# Redesigning a Minibinder Against Peptide Deformylase, One Trial at a Time

The target is peptide deformylase from *Nocardia*.

Target sequence: MAVRPILIAGDPRLSTPAVPVTEFDAELAAFVEDLFETNTAARGAGLAANQIGDPRAVFVYDLMTADGRRRGYVINPSIETSEIPETMPHPDDDSEGCLSVPGEWFPTGRADWAEVSGVDVHNQPVIVSGTGYLARCLQHETDHLLGHLYLDRLIGRNQRAAKKMIKANGWTEAGRSWLPGQDADPFHD

Starting binder sequence: MNLEDMTYEELYAELERLSELVAELSDSDDDDDDSRRRRRYYKRRFDYIMRYIMRNFPHEIDRY

In silico complex, binder last:
Amino acid sequence: MAVRPILIAGDPRLSTPAVPVTEFDAELAAFVEDLFETNTAARGAGLAANQIGDPRAVFVYDLMTADGRRRGYVINPSIETSEIPETMPHPDDDSEGCLSVPGEWFPTGRADWAEVSGVDVHNQPVIVSGTGYLARCLQHETDHLLGHLYLDRLIGRNQRAAKKMIKANGWTEAGRSWLPGQDADPFHD
Amino acid sequence: MNLEDMTYEELYAELERLSELVAELSDSDDDDDDSRRRRRYYKRRFDYIMRYIMRNFPHEIDRY
């Protein structure tokens, strides 16, 4: 089990759609454990494989919800959602952050309900669905595997602020990462 | 307790407590009016505290 470096915006692997998993073996199981360990060390609610540089269609989640702690993983996910509201997202309800866009958060429009279908490490069906924060997490992680950052969903002044942030940090080029547990946590200063 | 007198750690511990109470009631075979009423109350309280955290402790918001 290993904590892996988390790639920062500008790396082309974050904008590359994931490749379906076809080999369900011990190496895949060990990789899922690396995702969990990295997510825990990063104090994340979820992590997609391409955020640690792996092209496989895998994400993990681990978050507190009103219905208890929700922890799991999905391989080869597909997602169904309710309608995404067209109204301006509100910072009190809709703020979202990303481990690959460290130190910032933005109000982001998401569907109120989501359901992800996929498989486990034994290629057996799994389904995870929810509302609220779980639905946000499922949409965020599935977007990563489609090659999208949450910044791609921002509108209005939040979109403009995100573009300024990307430019100011030089996040238009590859080569930046942070190692949870070794590098300073960019969200806690 | 008044939320403005609580630290982030205290607020998070209360979220954990409410979340566990909801899970326990959801796992019960009892589905009477009192159980449903308490689940709704705990969920509303959870959501209220989470909104308070988003407003007052933005650096603690979930990240993915």

The structures and the effects on binding described here are all model predictions, not measurements, so experiments could turn out differently.

## Trial 1: Phe46→Arg + Arg63→Leu

Phe46→Arg + Arg63→Leu is predicted to be harmless, leaving binding about level with the starting design. Phe46, on the binder's second helix, packs on the target's Met64, Thr65 and Ala66. Arg46 shifts to Ala66, Asp67 and Gly68, and its side chain hydrogen-bonds to the backbone of Ala66. In the C-terminal loop, Arg63 pairs with the target's Asp185 but also sits close to Arg43, a like charge. Leu63 gives up both and packs on Gly97, Leu99, Trp105 and Phe187. Perhaps the lost and gained contacts roughly cancel. The starting design remains the working design.

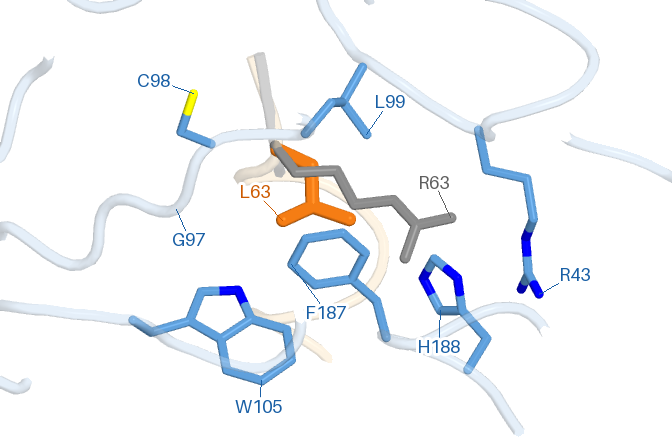
Arg63→Leu, with the old side chain in gray, the new one in orange, and the target's Arg43, Gly97, Cys98, Leu99, Trp105, Phe187 and His188 in blue. Each close-up shows one of several predicted models, with close polar atoms joined by dashes; only those that persist from model to model count as bonds in the text.

## Trial 2: Tyr12→Lys + Ala23→Gly + Tyr64→His

Tyr12→Lys + Ala23→Gly + Tyr64→His is predicted to diminish binding severely. On the first helix, Tyr12 packs on the target's Met64, while Lys12 finds no steady partner. Position 23, on the same helix, makes only slight contact in either form. At the C-terminus, Tyr64 packs on Ala45, Glu96, Arg136, Cys137 and His140. His64 keeps only Cys137 and His140 from that group, though it adds a hydrogen bond to Glu141. A likely factor is the loss of aromatic and nonpolar surface, but the three mutations can't be separated. The working design is unchanged.

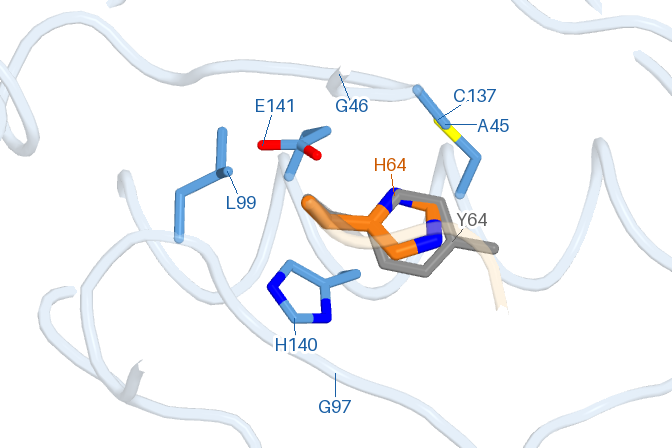
Tyr64→His, with the target's Ala45, Gly46, Gly97, Leu99, Cys137, His140 and Glu141.

## Trial 3: Pro58→Arg + Arg63→Pro + Tyr64→Leu

Pro58→Arg + Arg63→Pro + Tyr64→Leu outperforms the working design in silico and replaces it. All three positions lie in the C-terminal loop. Residue 58 packs on the target's Trp105 before and after. Arg63 gives up its salt bridge with Asp185 and its crowding of Arg43; Pro63 packs on Gly97, Leu99, Trp105 and Phe187, and keeps the backbone pairing with Ala45. Leu64 loses Ala45 and some backbone hydrogen bonds, but holds Glu96, Arg136, Cys137 and His140 and adds Tyr133. A nonpolar residue at 63 probably suits its largely nonpolar neighbors, although the gain belongs to the trio as tested.

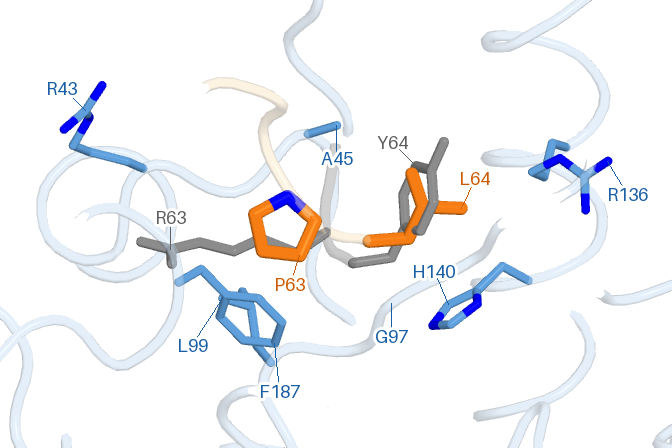
Arg63→Pro and Tyr64→Leu, with the target's Arg43, Ala45, Gly97, Leu99, Arg136, His140 and Phe187.

## Trial 4: Met54→Leu + Pro63→Lys

Met54→Leu + Pro63→Lys is disfavored by the calculation. On the second helix, Met54 packs on the target's Ser95, whereas Leu54 turns to Tyr133. In the loop, Lys63 still reaches Leu99, Trp105 and Phe187 but no longer packs on Gly97, and its backbone now pairs with Arg43 as well as Ala45. Nearby, the binder's Glu60 gains a salt bridge with Arg43, while Ile61 and Asp62 lose hydrogen bonds to His188. A charged side chain may sit less comfortably than proline among these nonpolar neighbors. The design from trial 3 stays in place.

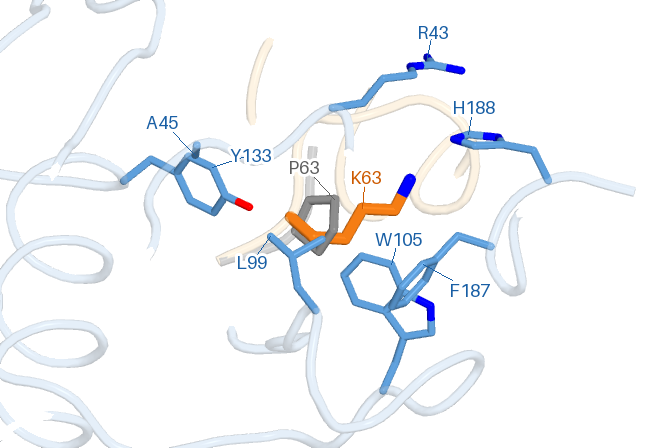
Pro63→Lys, with the target's Arg43, Ala45, Leu99, Trp105, Tyr133, Phe187 and His188.

## Trial 5: Arg55→Leu + Pro58-derived Arg58→Tyr

Arg55→Leu + Arg58→Tyr underperforms the working design in silico. Arg55, on the second helix, packs on the target's Asp92 and forms a salt bridge with Asp93. Leu55 still packs on Asp92, but it cannot form a salt bridge. In the loop, Tyr58 keeps the contact with Trp105 and adds Ser95, so position 58 loses nothing visible. The missing positive charge beside two aspartates is the more obvious candidate for the decline, though the pair was tested only together. Neither mutation is carried forward.

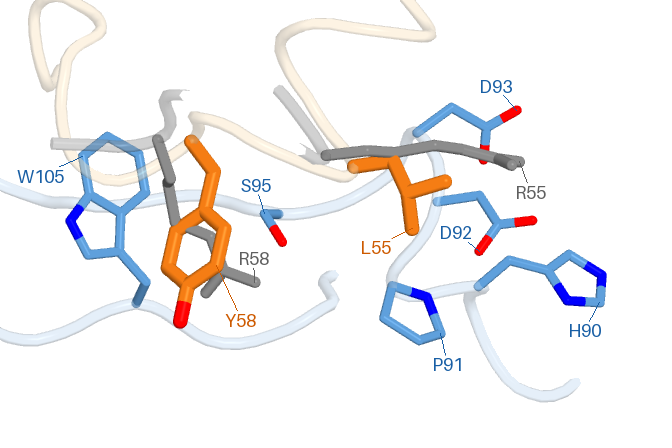
Arg55→Leu and Arg58→Tyr, with the target's His90, Pro91, Asp92, Asp93, Ser95 and Trp105.

## Trial 6: Glu16→Tyr + Pro63→Thr

Glu16→Tyr + Pro63→Thr is computed to be unfavorable. On the first helix, Glu16 only grazes the target's Met64, and Tyr16 packs on it more fully. In the loop, Thr63 loses Trp105, gains Cys98, and keeps Gly97, Leu99 and Phe187. Elsewhere, the binder's Ser19 loses its packing on Ala66, and Asp62 exchanges a hydrogen bond to His188 for a salt bridge with Arg43. As with lysine in trial 4, a more polar residue at 63 may fit this nonpolar patch less well than proline. The working design stands.

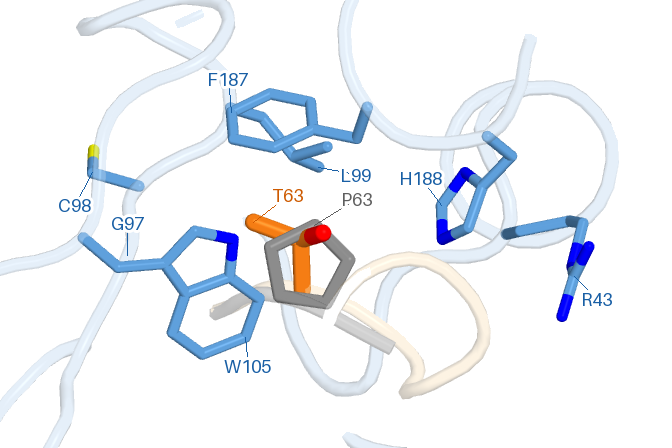
Pro63→Thr, with the target's Arg43, Gly97, Cys98, Leu99, Trp105, Phe187 and His188.

## Trial 7: Ala23→Val + His59→Lys

Ala23→Val + His59→Lys is predicted to boost binding, and both mutations enter the working design. Ala23, on the first helix, has no steady contact with the target; Val23 packs on Asp67. The larger side chain plausibly accounts for that new contact. In the loop, residue 59 lies at the edge of the interface, lightly touching Phe187 and His188 whether it is histidine or lysine. The contacts therefore say nothing about what Lys59 contributes, and the two mutations are not tested apart.

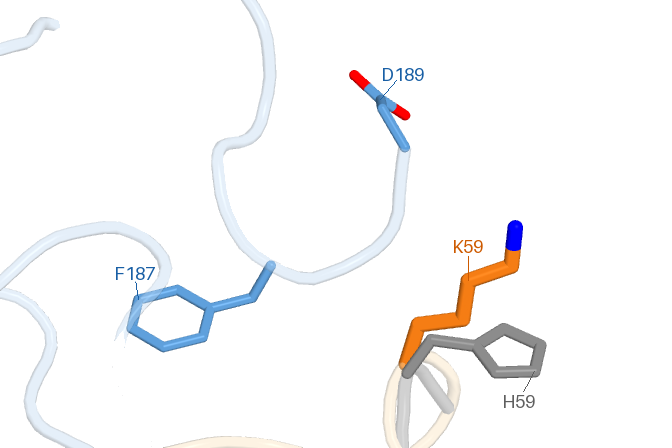
His59→Lys, with the target's Phe187 and Asp189.

## Trial 8: Phe46→Leu + Arg55→Tyr + Lys59→Met

Phe46→Leu + Arg55→Tyr + Lys59→Met is predicted to be very harmful. The model does not settle on a trustworthy placement for this variant, so its new contacts can't be read. What is at stake is clearer: in the working design, Phe46 packs on the target's Met64, Thr65 and Ala66, and Arg55 packs on Asp92 and bridges to Asp93. Lys59 makes only light contact. Tyr55 cannot supply arginine's positive charge, which may contribute, but the three changes remain entangled. The working design is kept.

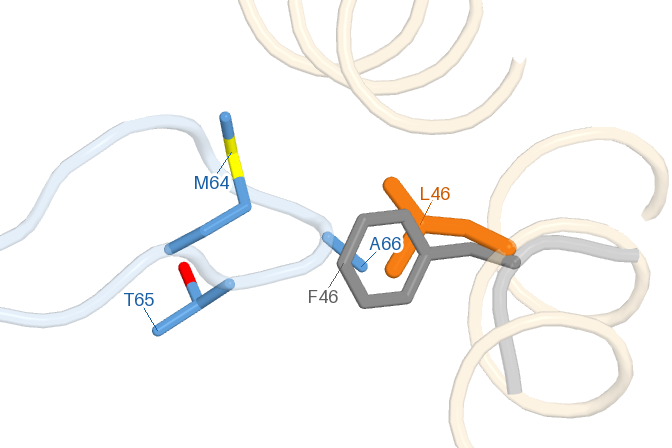
Phe46→Leu, laid onto the earlier design's pose, with the target's Met64, Thr65 and Ala66.

## Trial 9: Glu16→Asp + Phe46→Leu

Glu16→Asp + Phe46→Leu falls far below the working design in the calculation. Here the contacts can be read. On the second helix, Leu46 holds on to the target's Met64 and Ala66 but loses Thr65. On the first, Asp16 barely reaches Met64, where Glu16 packs on it. Neighbors rearrange too: Ser19 and Val22 of the binder leave Ala66, while Leu15 and Ser19 move onto Met64. Both mutations shorten a side chain, and reduced reach is a reasonable explanation for the weaker prediction. Neither is adopted.

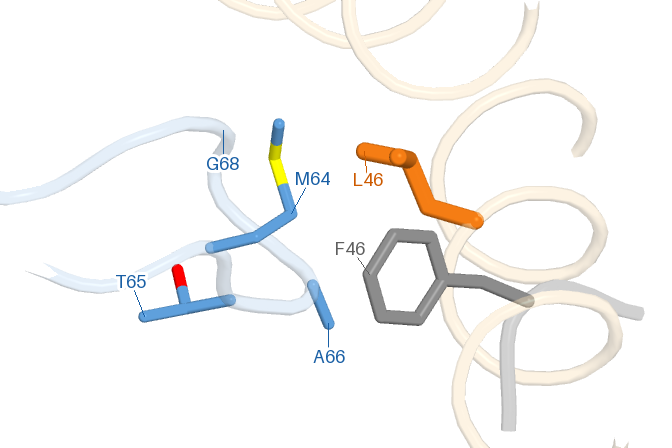
Phe46→Leu, with the target's Met64, Thr65, Ala66 and Gly68.

## Trial 10: Glu60→Gln + Leu64→Glu

Glu60→Gln + Leu64→Glu is strongly disfavored by the calculation. Both positions are in the C-terminal loop. Residue 60 has only faint contacts: Glu60 with the target's Arg43 and His188, Gln60 with His188 and Asp189. Glu64 keeps every contact of Leu64, including Glu96, Tyr133 and Arg136, and its side chain adds a hydrogen bond to the backbone of Gly97. The contact list alone would not predict a large loss. One possible reason is the cost of placing a charged side chain where a nonpolar one had been. The working design is retained.

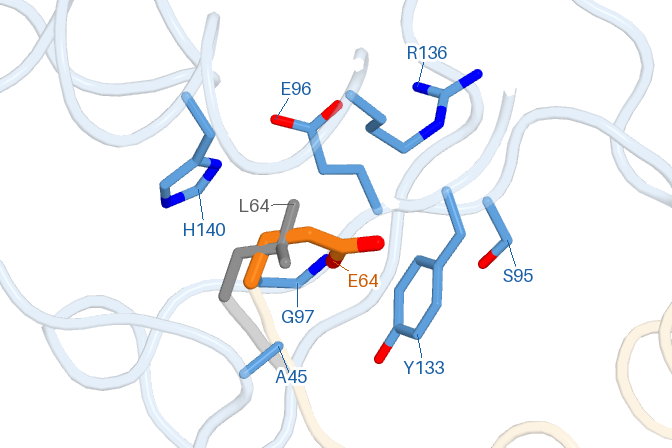
Leu64→Glu, with the target's Ala45, Ser95, Glu96, Gly97, Tyr133, Arg136 and His140.

## Trial 11: Lys59→Gln + Asp62→Pro

Lys59→Gln + Asp62→Pro makes no real difference in silico. In the loop, Gln59 forms a hydrogen bond to the target's His188 through its own backbone, in place of lysine's light touches. Pro62 keeps Gly44, Ala45 and the backbone hydrogen bond to Tyr133, but loses Arg43 and the hydrogen bond to His188 that Asp62 makes. Ile61 also loses its link to His188. Gains and losses may offset one another. With no predicted advantage, the pair is not carried forward.

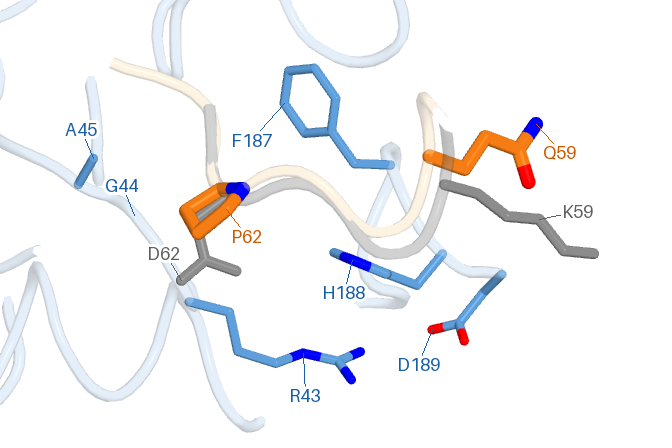
Lys59→Gln and Asp62→Pro, with the target's Arg43, Gly44, Ala45, Phe187, His188 and Asp189.

## Trial 12: Met50→Phe + Leu64→Phe

Met50→Phe + Leu64→Phe is computed to be favorable, and the pair becomes part of the working design. On the second helix, Met50 has no steady contact with the target, whereas Phe50 packs on Tyr133. At the C-terminus, Phe64 keeps everything Leu64 touches, namely Glu96, Tyr133, Arg136, Cys137 and His140, and adds Ala45. The binder's Met54 also comes to rest on Trp105. Larger aromatic side chains probably cover more of the target here, though the trial cannot say which phenylalanine matters more.

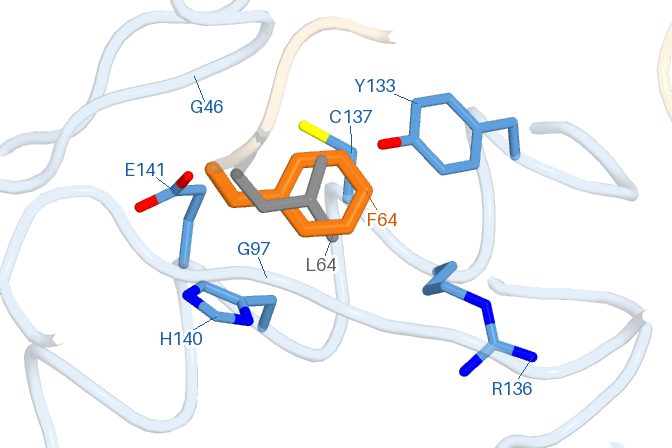
Leu64→Phe, with the target's Gly46, Gly97, Tyr133, Arg136, Cys137, His140 and Glu141.

## Trial 13: Phe57→Lys + Glu60→Asp + Phe64→Leu

Phe57→Lys + Glu60→Asp + Phe64→Leu is predicted to cost a great deal of binding. Leu64 loses the target's Ala45, though its backbone gains a hydrogen bond to His140. Residue 57, in the loop, has no steady target contact in either form, and residue 60 makes only light ones. Elsewhere the binder's Val22 leaves Ala66, Met54 leaves Trp105, and Ile61 loses its hydrogen bond to His188. The smaller side chain at 64 may explain part of the drop, but the contacts do not reveal what Lys57 does. The working design is unchanged.

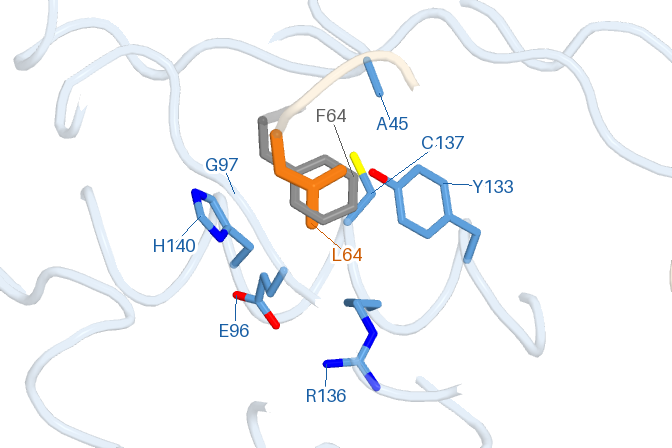
Phe64→Leu, with the target's Ala45, Glu96, Gly97, Tyr133, Arg136, Cys137 and His140.

## Trial 14: Tyr12→Arg + Glu60→Asp

Tyr12→Arg + Glu60→Asp is predicted to be harmful. On the first helix, residue 12 grazes the target's Met64 as either tyrosine or arginine. In the loop, Asp60 loses the faint touch on Arg43 but gains a hydrogen bond to His188 through its backbone. Met54 of the binder moves from Trp105 to Tyr133. These modest shifts do not explain the decline, and the two mutations cannot be told apart. The trial 12 design remains the one to beat.

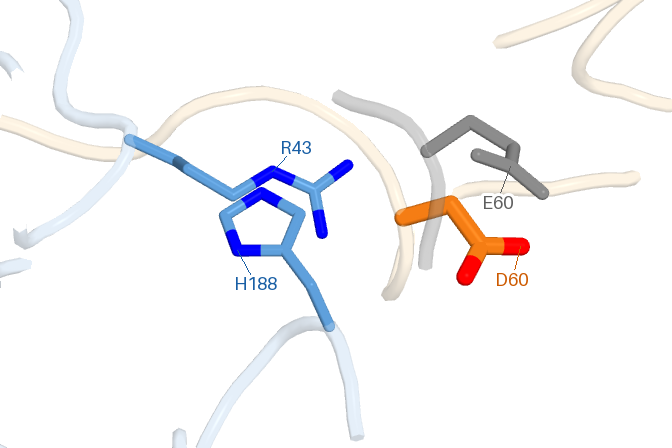
Glu60→Asp, with the target's Arg43 and His188.

## Trial 15: Phe46→Leu + Arg55→Glu + Glu60→Asp

Phe46→Leu + Arg55→Glu + Glu60→Asp is computed to be highly unfavorable. On the second helix, Leu46 gives up the target's Met64 and Thr65, keeping Ala66 and adding Gly68. Arg55 loses its packing on Asp92 and its salt bridge with Asp93; Glu55 has no steady contact at all. The binder's Lys43 also drops its salt bridge with Asp67. Reversing the charge at 55 puts a negative side chain near two aspartates, so repulsion is a likely contributor. Asp60 again touches the target only lightly. None of the three is kept.

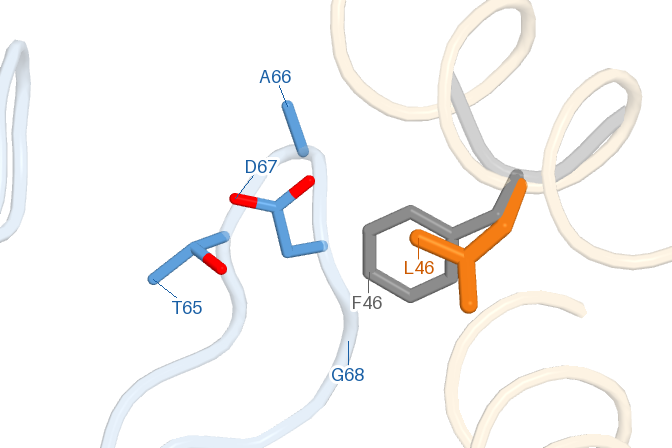
Phe46→Leu, with the old binder laid onto the new pose and the target's Thr65, Ala66, Asp67 and Gly68.

## Trial 16: Asp62→Glu + Phe64→Trp

Asp62→Glu + Phe64→Trp underperforms the working design in the calculation. Trp64 preserves all the target contacts of Phe64 and adds a backbone hydrogen bond to Gln51. Glu62 still packs on Arg43, Gly44 and Ala45, but the hydrogen bonds that Asp62 makes to Tyr133 and His188 disappear. Val22 and Ile61 of the binder also lose packing, on Ala66 and Tyr133 respectively. The longer acid at 62 may disturb a local fit, yet tryptophan's bulk could be involved as well. The working design carries on as it was.

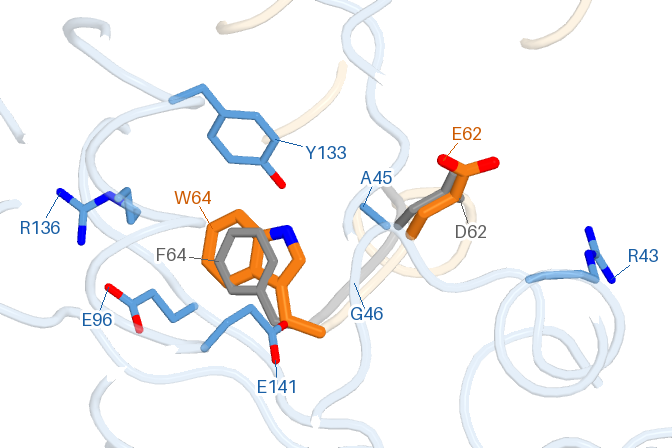
Asp62→Glu and Phe64→Trp, with the target's Arg43, Ala45, Gly46, Glu96, Tyr133, Arg136 and Glu141.

## Trial 17: Phe46→Ile + Phe50→Tyr

Phe46→Ile + Phe50→Tyr is predicted to weaken binding greatly. Both positions are on the second helix. Phe46 packs on the target's Met64, Thr65 and Ala66; Ile46 merely brushes Ala66. Tyr50 keeps Tyr133 and reaches Thr65 and Ala66, so it gains contacts. Meanwhile the binder's Glu16 leaves Met64, and Val22 and Lys43 leave Ala66. Isoleucine's smaller size is a plausible reason for the lost packing, although tyrosine's share is unresolved. Neither mutation is accepted.

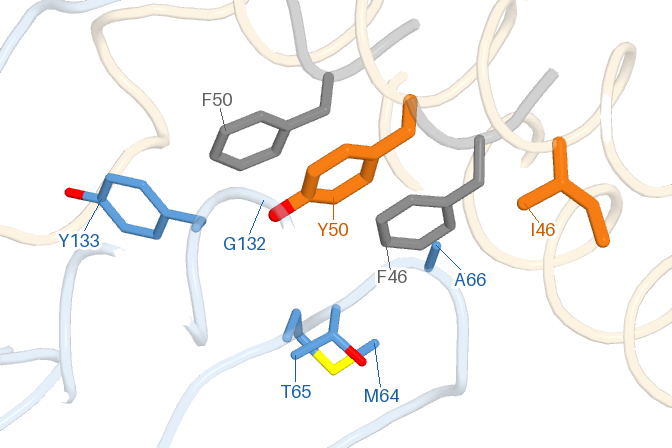
Phe46→Ile and Phe50→Tyr, with the target's Met64, Thr65, Ala66, Gly132 and Tyr133.

## The Best Design Overall

The design from trial 12 is the best of the series, and it is predicted to bind far better than the start. It carries Ala23→Val, Met50→Phe, Pro58→Arg, His59→Lys, Arg63→Pro and Tyr64→Phe.

Final binder sequence: MNLEDMTYEELYAELERLSELVVELSDSDDDDDDSRRRRRYYKRRFDYIFRYIMRNFRKEIDPF

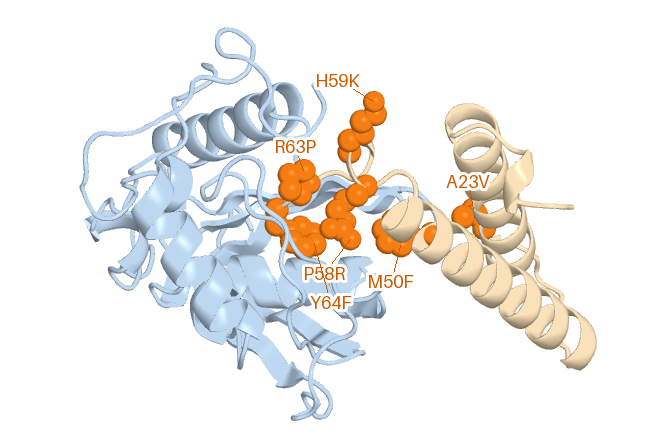
The whole final complex, with the target in pale blue, the binder in pale orange, and the side chains that differ from the start as orange spheres.

## What This Target Wants from a Binder

The predictions favor a large nonpolar side chain at the binder's C-terminus. Residue 64 meets the target's Ala45, Glu96, Tyr133, Arg136, Cys137 and His140, and phenylalanine is the best choice tried. Leucine serves in one improved design but appears in a much weaker one later; histidine and glutamate appear only in much weaker variants, and tryptophan in a weaker one. Each came with other mutations, so the ranking is suggestive.

Next door, position 63 faces Leu99, Trp105 and Phe187. Proline is favored, leucine is tolerated alongside Phe46→Arg, and the variants with lysine or threonine do worse. Polar side chains are best avoided there.

On the second helix, position 46 covers Met64, Thr65 and Ala66. Phenylalanine is the safe choice: every variant with leucine or isoleucine falls far behind, while arginine holds level in its one trial, paired with Arg63→Leu. Position 50 does well with phenylalanine against Tyr133. Position 55 calls for arginine beside Asp92 and Asp93, since leucine, tyrosine and glutamate all appear in weaker variants. Lys43, never mutated, offers a similar charge match to Asp67.

Other positions carry fainter lessons. Valine at 23 and lysine at 59 arrive together in an improved design, and glutamine at 59 appears harmless. Changes at 12, 16 and 60 occur only in weaker variants, always with company, so leaving those residues alone is the cautious course. In short, the predictions favor nonpolar bulk at 46, 50 and 64, proline at 63 and positive charge opposite the aspartates, and they advise against small replacements at 46 or negative charge at 55 and 64.